# Fitting a nanobody to the epsilon subunit of ATP synthase

The starting design is a 122-residue nanobody set against the epsilon subunit of F0F1 ATP synthase from Nitrosophilus. All structures and outcomes here come from computer prediction, and none has experimental confirmation.

Target sequence: MKSLFDLIIISPTKKLIIKDIEFFRGEDESGTFGILAHHIEFLTILTRSIGIIKKDGKEQYIALNKGILRFNDNKLFITTREFIISDKLEMLKDIIDKKFKKIEEQEKVFRHNIQKLEKEFIKKVIKMEKELE

Starting nanobody: QVQLQESGGGLVQAGGSLRLSCAVSGSSLSTYAMDWYRQAPGKQRELVASLLPGGTTIYADSVKGRFTITRDNAKNTVYLQMNSLKPEDTAVYYCHAQAALRKLGAPPEEYWGQGTQVTVSS

Here is the predicted structure of the unmutated complex.
Amino acid sequence: MKSLFDLIIISPTKKLIIKDIEFFRGEDESGTFGILAHHIEFLTILTRSIGIIKKDGKEQYIALNKGILRFNDNKLFITTREFIISDKLEMLKDIIDKKFKKIEEQEKVFRHNIQKLEKEFIKKVIKMEKELE
Amino acid sequence: QVQLQESGGGLVQAGGSLRLSCAVSGSSLSTYAMDWYRQAPGKQRELVASLLPGGTTIYADSVKGRFTITRDNAKNTVYLQMNSLKPEDTAVYYCHAQAALRKLGAPPEEYWGQGTQVTVSS
């Protein structure tokens, strides 16, 4: 009898439940790791990477835009910014390189622009205070 | 065929409460993970709460501690209790049912309600 566990994957916009998987392979900052049924409690932060899901003797790939992985009570929970499952590894590599990187670049530009506006506002307040003196 | 019917939406003052209901017909509630999603104007639809077949609940960070998802198997109905409502909770709320995948690569079996409007005034 094969030992199996459930996988629940959640993003802000969608959820997927996969029952009775054989293993999950993922990546965190320390490298590649694997999860099998009845694994001890485990918590880690996933990189922007491709994982592997095995079910019914078949493997599929999952592109993950970072996330939190938690295993307990024989269930694997993944909370991620975005996920895509496919049997086409090259398509997922392209998604990571283009789509996920584009989102990261937009976030960096937004953060930089906010910081710039904050600096400009502070300079304006200081100038106004000097003029009132 | 599985059908989902929401009710209980409406207009409420900030700080108030509402309870949404989702009546399921055509199949047993226990077969599915039952979810609430919401969509505000101009925004992407977002997962609010999920109740897995085994009873585990999942909440979006924005509603944690304020919203509670429950079920009544005898009535084949799922509820969303919404407390301490804020203007940013204003949205159309959708009931959603999702079965666990039987085969990788297949589309998930899922069903959507038509939605119910919740409006929180300040």

Residues are numbered sequentially along each chain, without an antibody numbering scheme.

The binder sits on a patch of target strands and their loops. Its CDR3 loop runs beside the strand from Lys14 to Ile18, with binder Leu101 hydrogen-bonding backbone to backbone with target Ile17, and binder Leu104 resting among target Ile18, Ile53, Lys55 and Gln60. CDR2 covers the target's hydrophobic Ile8, Ile10 and Phe77. Target Lys15 forms a salt bridge with Asp35 of CDR1, while the binder's framework Leu47 makes a backbone hydrogen bond to target Pro12.

This design is the first lead, and each variant is built from the current lead and compared with it.

## Variant 1: binder positions 52, 98 and 104

Putting isoleucine in place of Leu52, arginine in place of Gln98 and phenylalanine in place of Leu104 is predicted to strongly disfavor binding. The lead stays.

No reliable pose emerges, so only the old contacts can guide us. Binder Leu52 lies against target Ile8 and Phe77, Gln98 hydrogen-bonds to target Lys15, and Leu104 sits by target Ile18. Arginine may be repelled by the lysine and phenylalanine may be too bulky, but their effects cannot be separated.

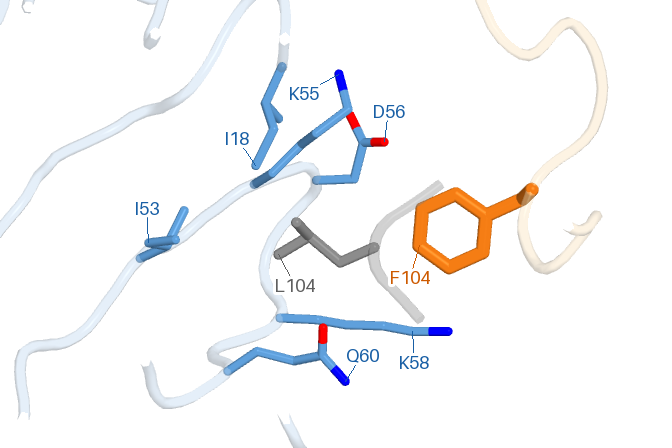
Phenylalanine in place of binder Leu104, laid onto the earlier pose near target Ile18, Ile53, Lys55 and Gln60, with the old side chain gray, the new one orange and target residues blue. Each close-up shows one of several predicted models, with close polar atoms joined by dashes; the discussion ignores those that don't recur across predictions.

## Variant 2: binder position 100

With proline in place of Ala100, the complex is predicted to be tighter. This variant becomes the current lead.

Both side chains rest on target Ile17 and Lys19, so new partners do not explain the gain. Proline restricts its own backbone, and it may hold CDR3 in a shape suited to pairing with the target strand.

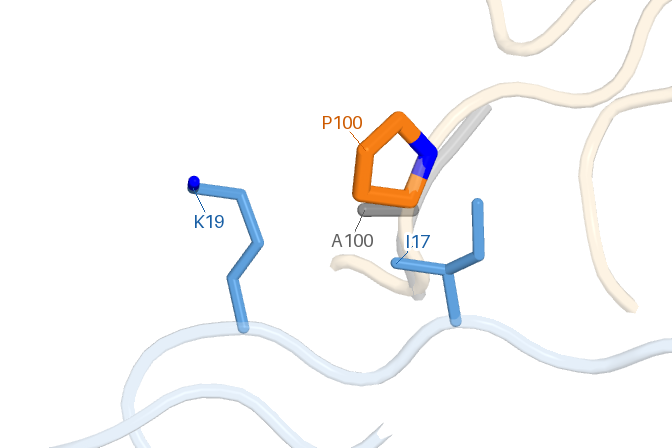
Proline in place of binder Ala100, beside target Ile17 and Lys19.

## Variant 3: binder positions 100, 101 and 104

Aspartate in place of Pro100, methionine in place of Leu101 and glutamate in place of Leu104 are together expected to make complex formation much less favorable. None is kept.

The variant cannot be placed with confidence. In the lead, these CDR3 residues cover target Ile17, Ile18 and Ile53. Acids might seem a match for nearby target Lys19 and Lys55, but burying charge against isoleucines probably costs more than it returns.

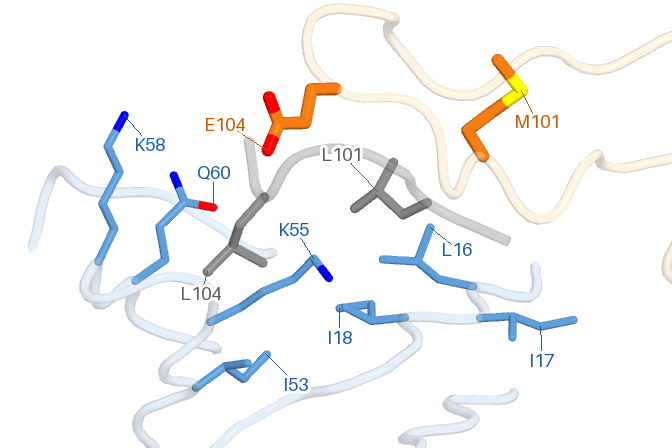
Methionine and glutamate in place of binder Leu101 and Leu104, laid onto the earlier pose near target Ile17, Ile18, Ile53 and Lys55.

## Variant 4: binder positions 50 and 104

For glutamine in place of Ser50 and phenylalanine in place of Leu104, the prediction is greatly weakened binding. The lead is unchanged.

There is no trustworthy pose to inspect. Binder Ser50 normally tucks against target Lys15, where a longer side chain could crowd the salt bridge. Phe104 also appears in variant 1, which makes it a suspect, though it has company both times.

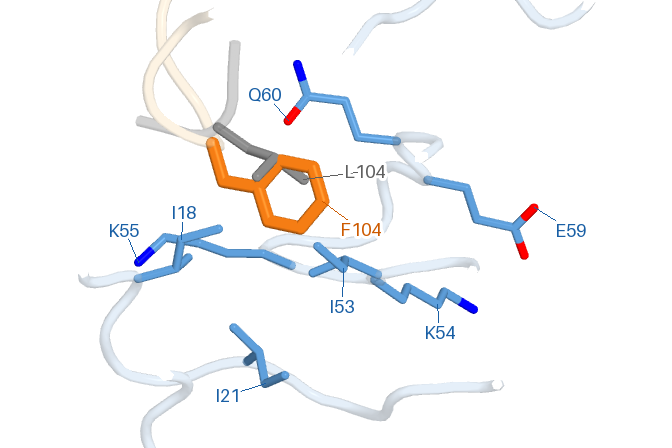
Phenylalanine in place of binder Leu104, near target Ile18, Ile53, Lys55 and Gln60.

## Variant 5: binder positions 35, 58 and 104

Asparagine in place of Asp35, tyrosine in place of Ile58 and proline in place of Leu104 push predicted binding sharply downward. All are dropped.

The binding geometry becomes uncertain. Asparagine lacks the charge that pairs binder Asp35 with target Lys15, and proline cannot reach as far as leucine toward target Ile18 and Ile53. Either could matter, leaving tyrosine's fit against target Ile10 unresolved.

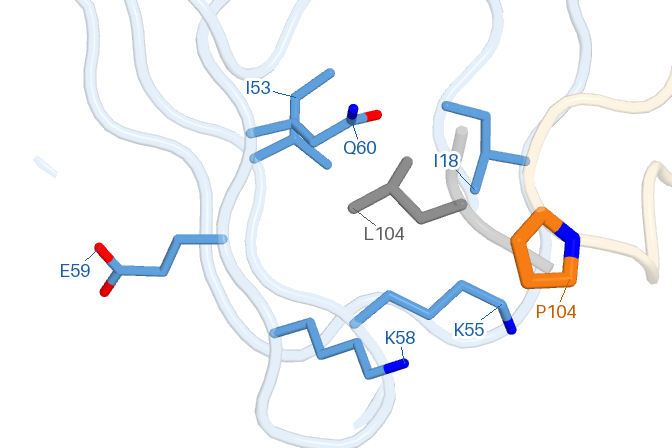
Proline in place of binder Leu104, laid onto the earlier pose near target Ile18, Ile53, Lys55 and Gln60.

## Variant 6: binder positions 35 and 100

Applied to the current lead, glutamine in place of Asp35 and isoleucine in place of Pro100 heavily disfavor binding in the model. The lead holds.

Again, no dependable pose forms. Glutamine gives up the charge facing target Lys15. Isoleucine suits target Ile17 chemically, but is larger than proline and lacks its backbone constraint, so both mutations may contribute.

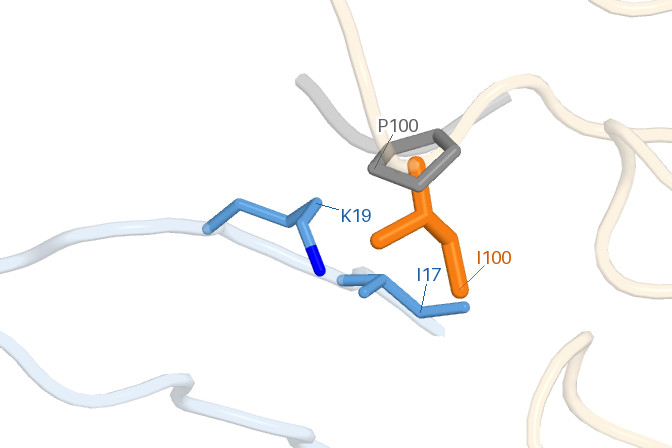
Isoleucine in place of binder Pro100, laid onto the earlier pose beside target Ile17 and Lys19.

## Variant 7: binder positions 54 and 101

The binder bearing tryptophan in place of Gly54 and isoleucine in place of Leu101 is predicted to form a tighter complex. Both mutations are carried forward.

Glycine has no lasting contact, whereas tryptophan extends CDR2 over target Ile8 and Lys75. Binder Ile101 keeps the contacts with target Ile17 and Ile18, touches Leu16 and adds backbone hydrogen bonding to Lys19. Wider coverage and isoleucine's preference for extended backbones could each help. The gain comes despite binder Leu52 losing touch with target Ile17 and binder Gly105 losing its hydrogen bond to target Gln60.

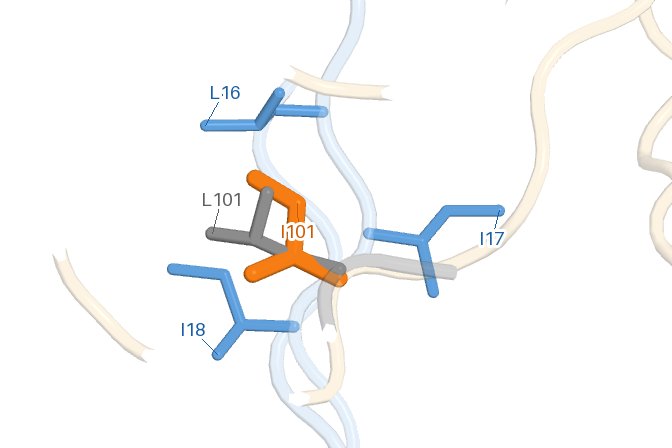
Isoleucine in place of binder Leu101, alongside target Leu16, Ile17 and Ile18.

## Variant 8: binder positions 33, 58 and 102

Serine in place of Ala33, phenylalanine in place of Ile58 and tyrosine in place of Arg102 are predicted to favor complex formation. All three join the current lead.

Alanine only grazes target Lys15 and Ile17, while serine hydrogen-bonds to Lys15. Phenylalanine takes over the contact with target Ile10. Tyrosine, like arginine, rests on target Lys19 and makes a backbone hydrogen bond to Lys55, but brings no positive charge near those lysines. Binder Pro53 also comes to touch target Ile17. The credit belongs to the group.

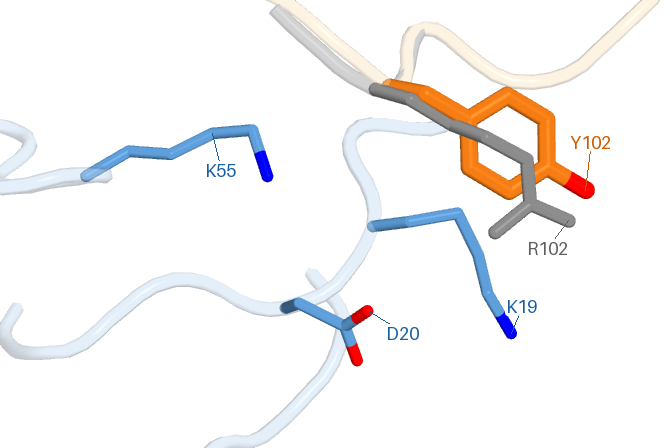
Tyrosine in place of binder Arg102, near target Lys19, Asp20 and Lys55.

## Variant 9: binder position 102

With histidine in place of Tyr102, predicted binding is essentially unchanged. The lead keeps its tyrosine.

Histidine preserves the packing on target Lys19 and the backbone hydrogen bond to Lys55, suggesting that either largely uncharged ring will serve. Elsewhere, binder Tyr37 meets target Lys14 and binder Pro53 leaves target Ile17.

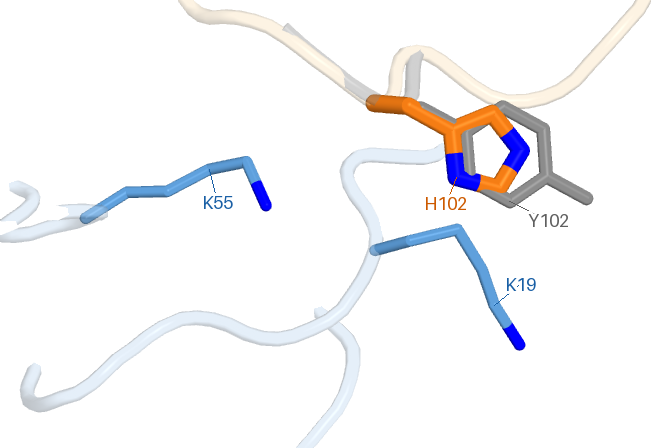
Histidine in place of binder Tyr102, beside target Lys19 and Lys55.

## Variant 10: binder positions 33 and 98

Tyrosine in place of both Ser33 and Gln98 sends modelled binding steeply down. Neither mutation is kept.

The prediction settles on no convincing pose. Both original residues hydrogen-bond to target Lys15, with binder Gln98 also reaching its backbone. Large rings probably overfill the space around that lysine.

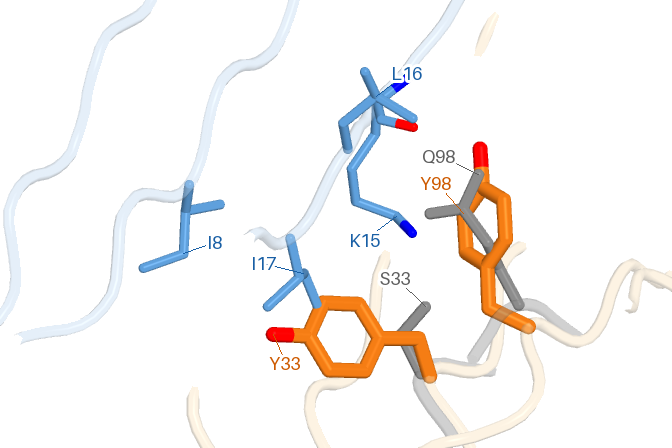
Tyrosines in place of binder Ser33 and Gln98, laid onto the earlier pose near target Ile8, Lys15, Leu16 and Ile17.

## Variant 11: binder positions 58 and 100

Restoring isoleucine in place of Phe58 and alanine in place of Pro100 is predicted to disfavor binding. The lead stands.

Binder Ile58 still touches target Ile10, and Ala100 still touches target Ile17 and Lys19, although binder Pro53 slips off Ile17. The contacts explain little. The decline agrees with proline's benefit in variant 2, so it cannot establish that phenylalanine helps too.

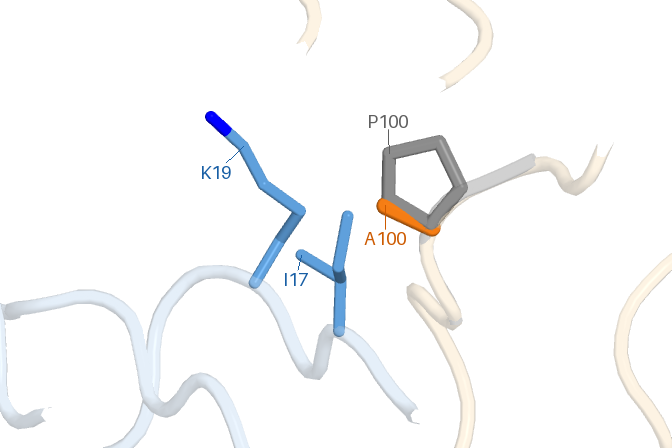
Alanine in place of binder Pro100, beside target Ile17 and Lys19.

## Variant 12: binder positions 35, 100 and 101

With lysine in place of Asp35, tryptophan in place of Pro100 and leucine in place of Ile101, the complex is expected to be far looser. The variant is set aside.

No credible pose results. Lysine puts a like charge opposite target Lys15, and tryptophan may be too big beside target Ile17 and Lys19. Leucine is the least likely culprit, having already paired with this strand in earlier leads.

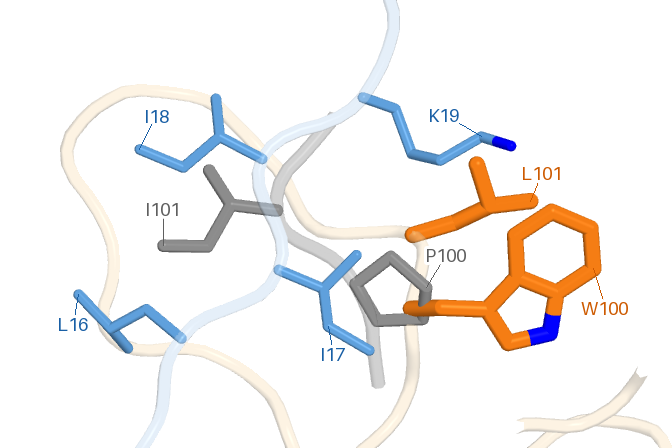
Tryptophan and leucine in place of binder Pro100 and Ile101, laid onto the earlier pose along target Leu16 to Lys19.

## Variant 13: binder positions 101 and 102

Threonine in place of Ile101 and lysine in place of Tyr102 disfavor complex formation in the prediction. Neither is carried forward.

Threonine hydrogen-bonds to the backbone of target Ile17, but loses the packing on Leu16 and Ile18 and the backbone link to Lys19. Binder Lys102 retains its backbone bond to target Lys55 but no longer rests on Lys19. Binder Leu104 picks up target Ile53, while binder Pro53 loses target Ile17. Reduced hydrophobic cover and added positive charge are both plausible costs.

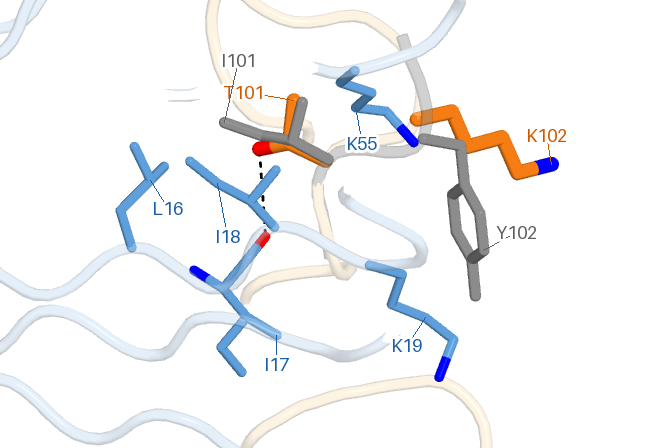
Threonine and lysine in place of binder Ile101 and Tyr102, near target Leu16 to Lys19 and Lys55.

## Variant 14: binder positions 52 and 105

For tyrosine in place of Leu52 and serine in place of Gly105, the forecast is weaker binding. The lead remains.

Tyrosine keeps target Ile8 and Phe77 and reaches Ile17, but binder Pro53 and Trp54 both lose Ile17, as though the ring displaces them. Extra packing on target Lys15 by binder Asp35, Leu47 and Gln98 apparently does not compensate. Serine loses glycine's faint contact with target Gln60 and may share the blame.

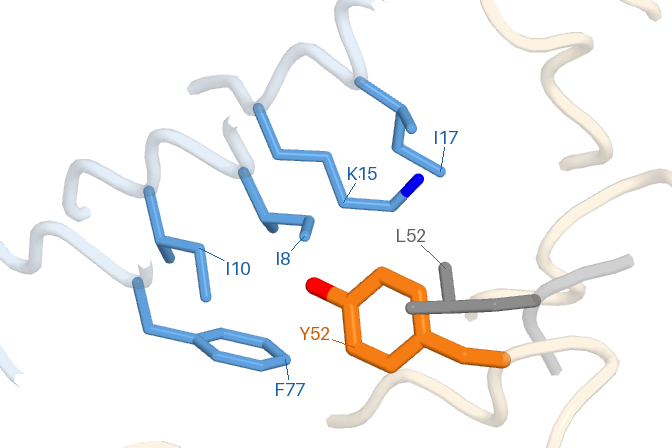
Tyrosine in place of binder Leu52, among target Ile8, Ile10, Lys15, Ile17 and Phe77.

## Variant 15: binder positions 54, 101 and 105

Glycine in place of Trp54, leucine in place of Ile101 and aspartate in place of Gly105 leave predicted binding about where it is. The lead is retained.

Tryptophan's contacts with target Ile8, Ile17 and Lys75 vanish, leucine reproduces isoleucine's contacts, and aspartate finds no steady partner where glycine brushes target Gln60. The contacts do not explain why undoing variant 7 costs so little. Later mutations may make that pair dispensable, or aspartate may offset the loss on this lysine-rich surface.

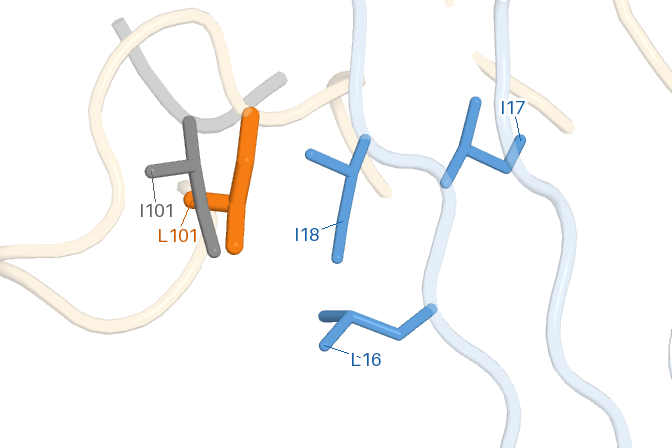
Leucine in place of binder Ile101, alongside target Leu16, Ile17 and Ile18.

## The overall best design

Variant 8 finishes on top, with a confidently modelled interface and far better predicted binding than the start. It carries Ser33, Trp54, Phe58, Pro100, Ile101 and Tyr102.

Final nanobody: QVQLQESGGGLVQAGGSLRLSCAVSGSSLSTYSMDWYRQAPGKQRELVASLLPWGTTFYADSVKGRFTITRDNAKNTVYLQMNSLKPEDTAVYYCHAQAPIYKLGAPPEEYWGQGTQVTVSS

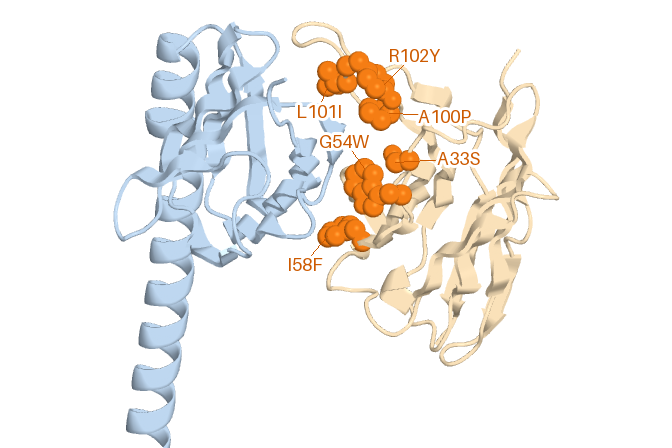
The whole final complex, with the target pale blue, the binder pale orange and side chains that differ from the start as orange spheres.

## What this target wants from a binder

Around target Lys15, the predictions favor a compact polar site: an acid at binder position 35, serines at 33 and 50, and glutamine at 98. Every variant that removes the acid or enlarges these neighbors fares far worse, though always with several mutations at once.

Along target Leu16 to Lys19, they favor backbone pairing with a hydrophobic CDR3. Proline at binder position 100 is the only gain shown in isolation. Position 101 suits isoleucine or leucine, and 102 suits tyrosine or histidine. Leucine at 104, against target Ile18, Lys55 and Gln60, is best left alone, as no variant replacing it gives a reliable pose.

Over target Ile8, Ile10 and Phe77, the favored design has leucine at binder position 52 and a hydrophobic residue at 58, with tryptophan at 54 apparently optional. Overall, the predictions argue against crowding target Lys15, setting positive charge beside the target's lysines, and covering its hydrophobic strand with polar or charged side chains.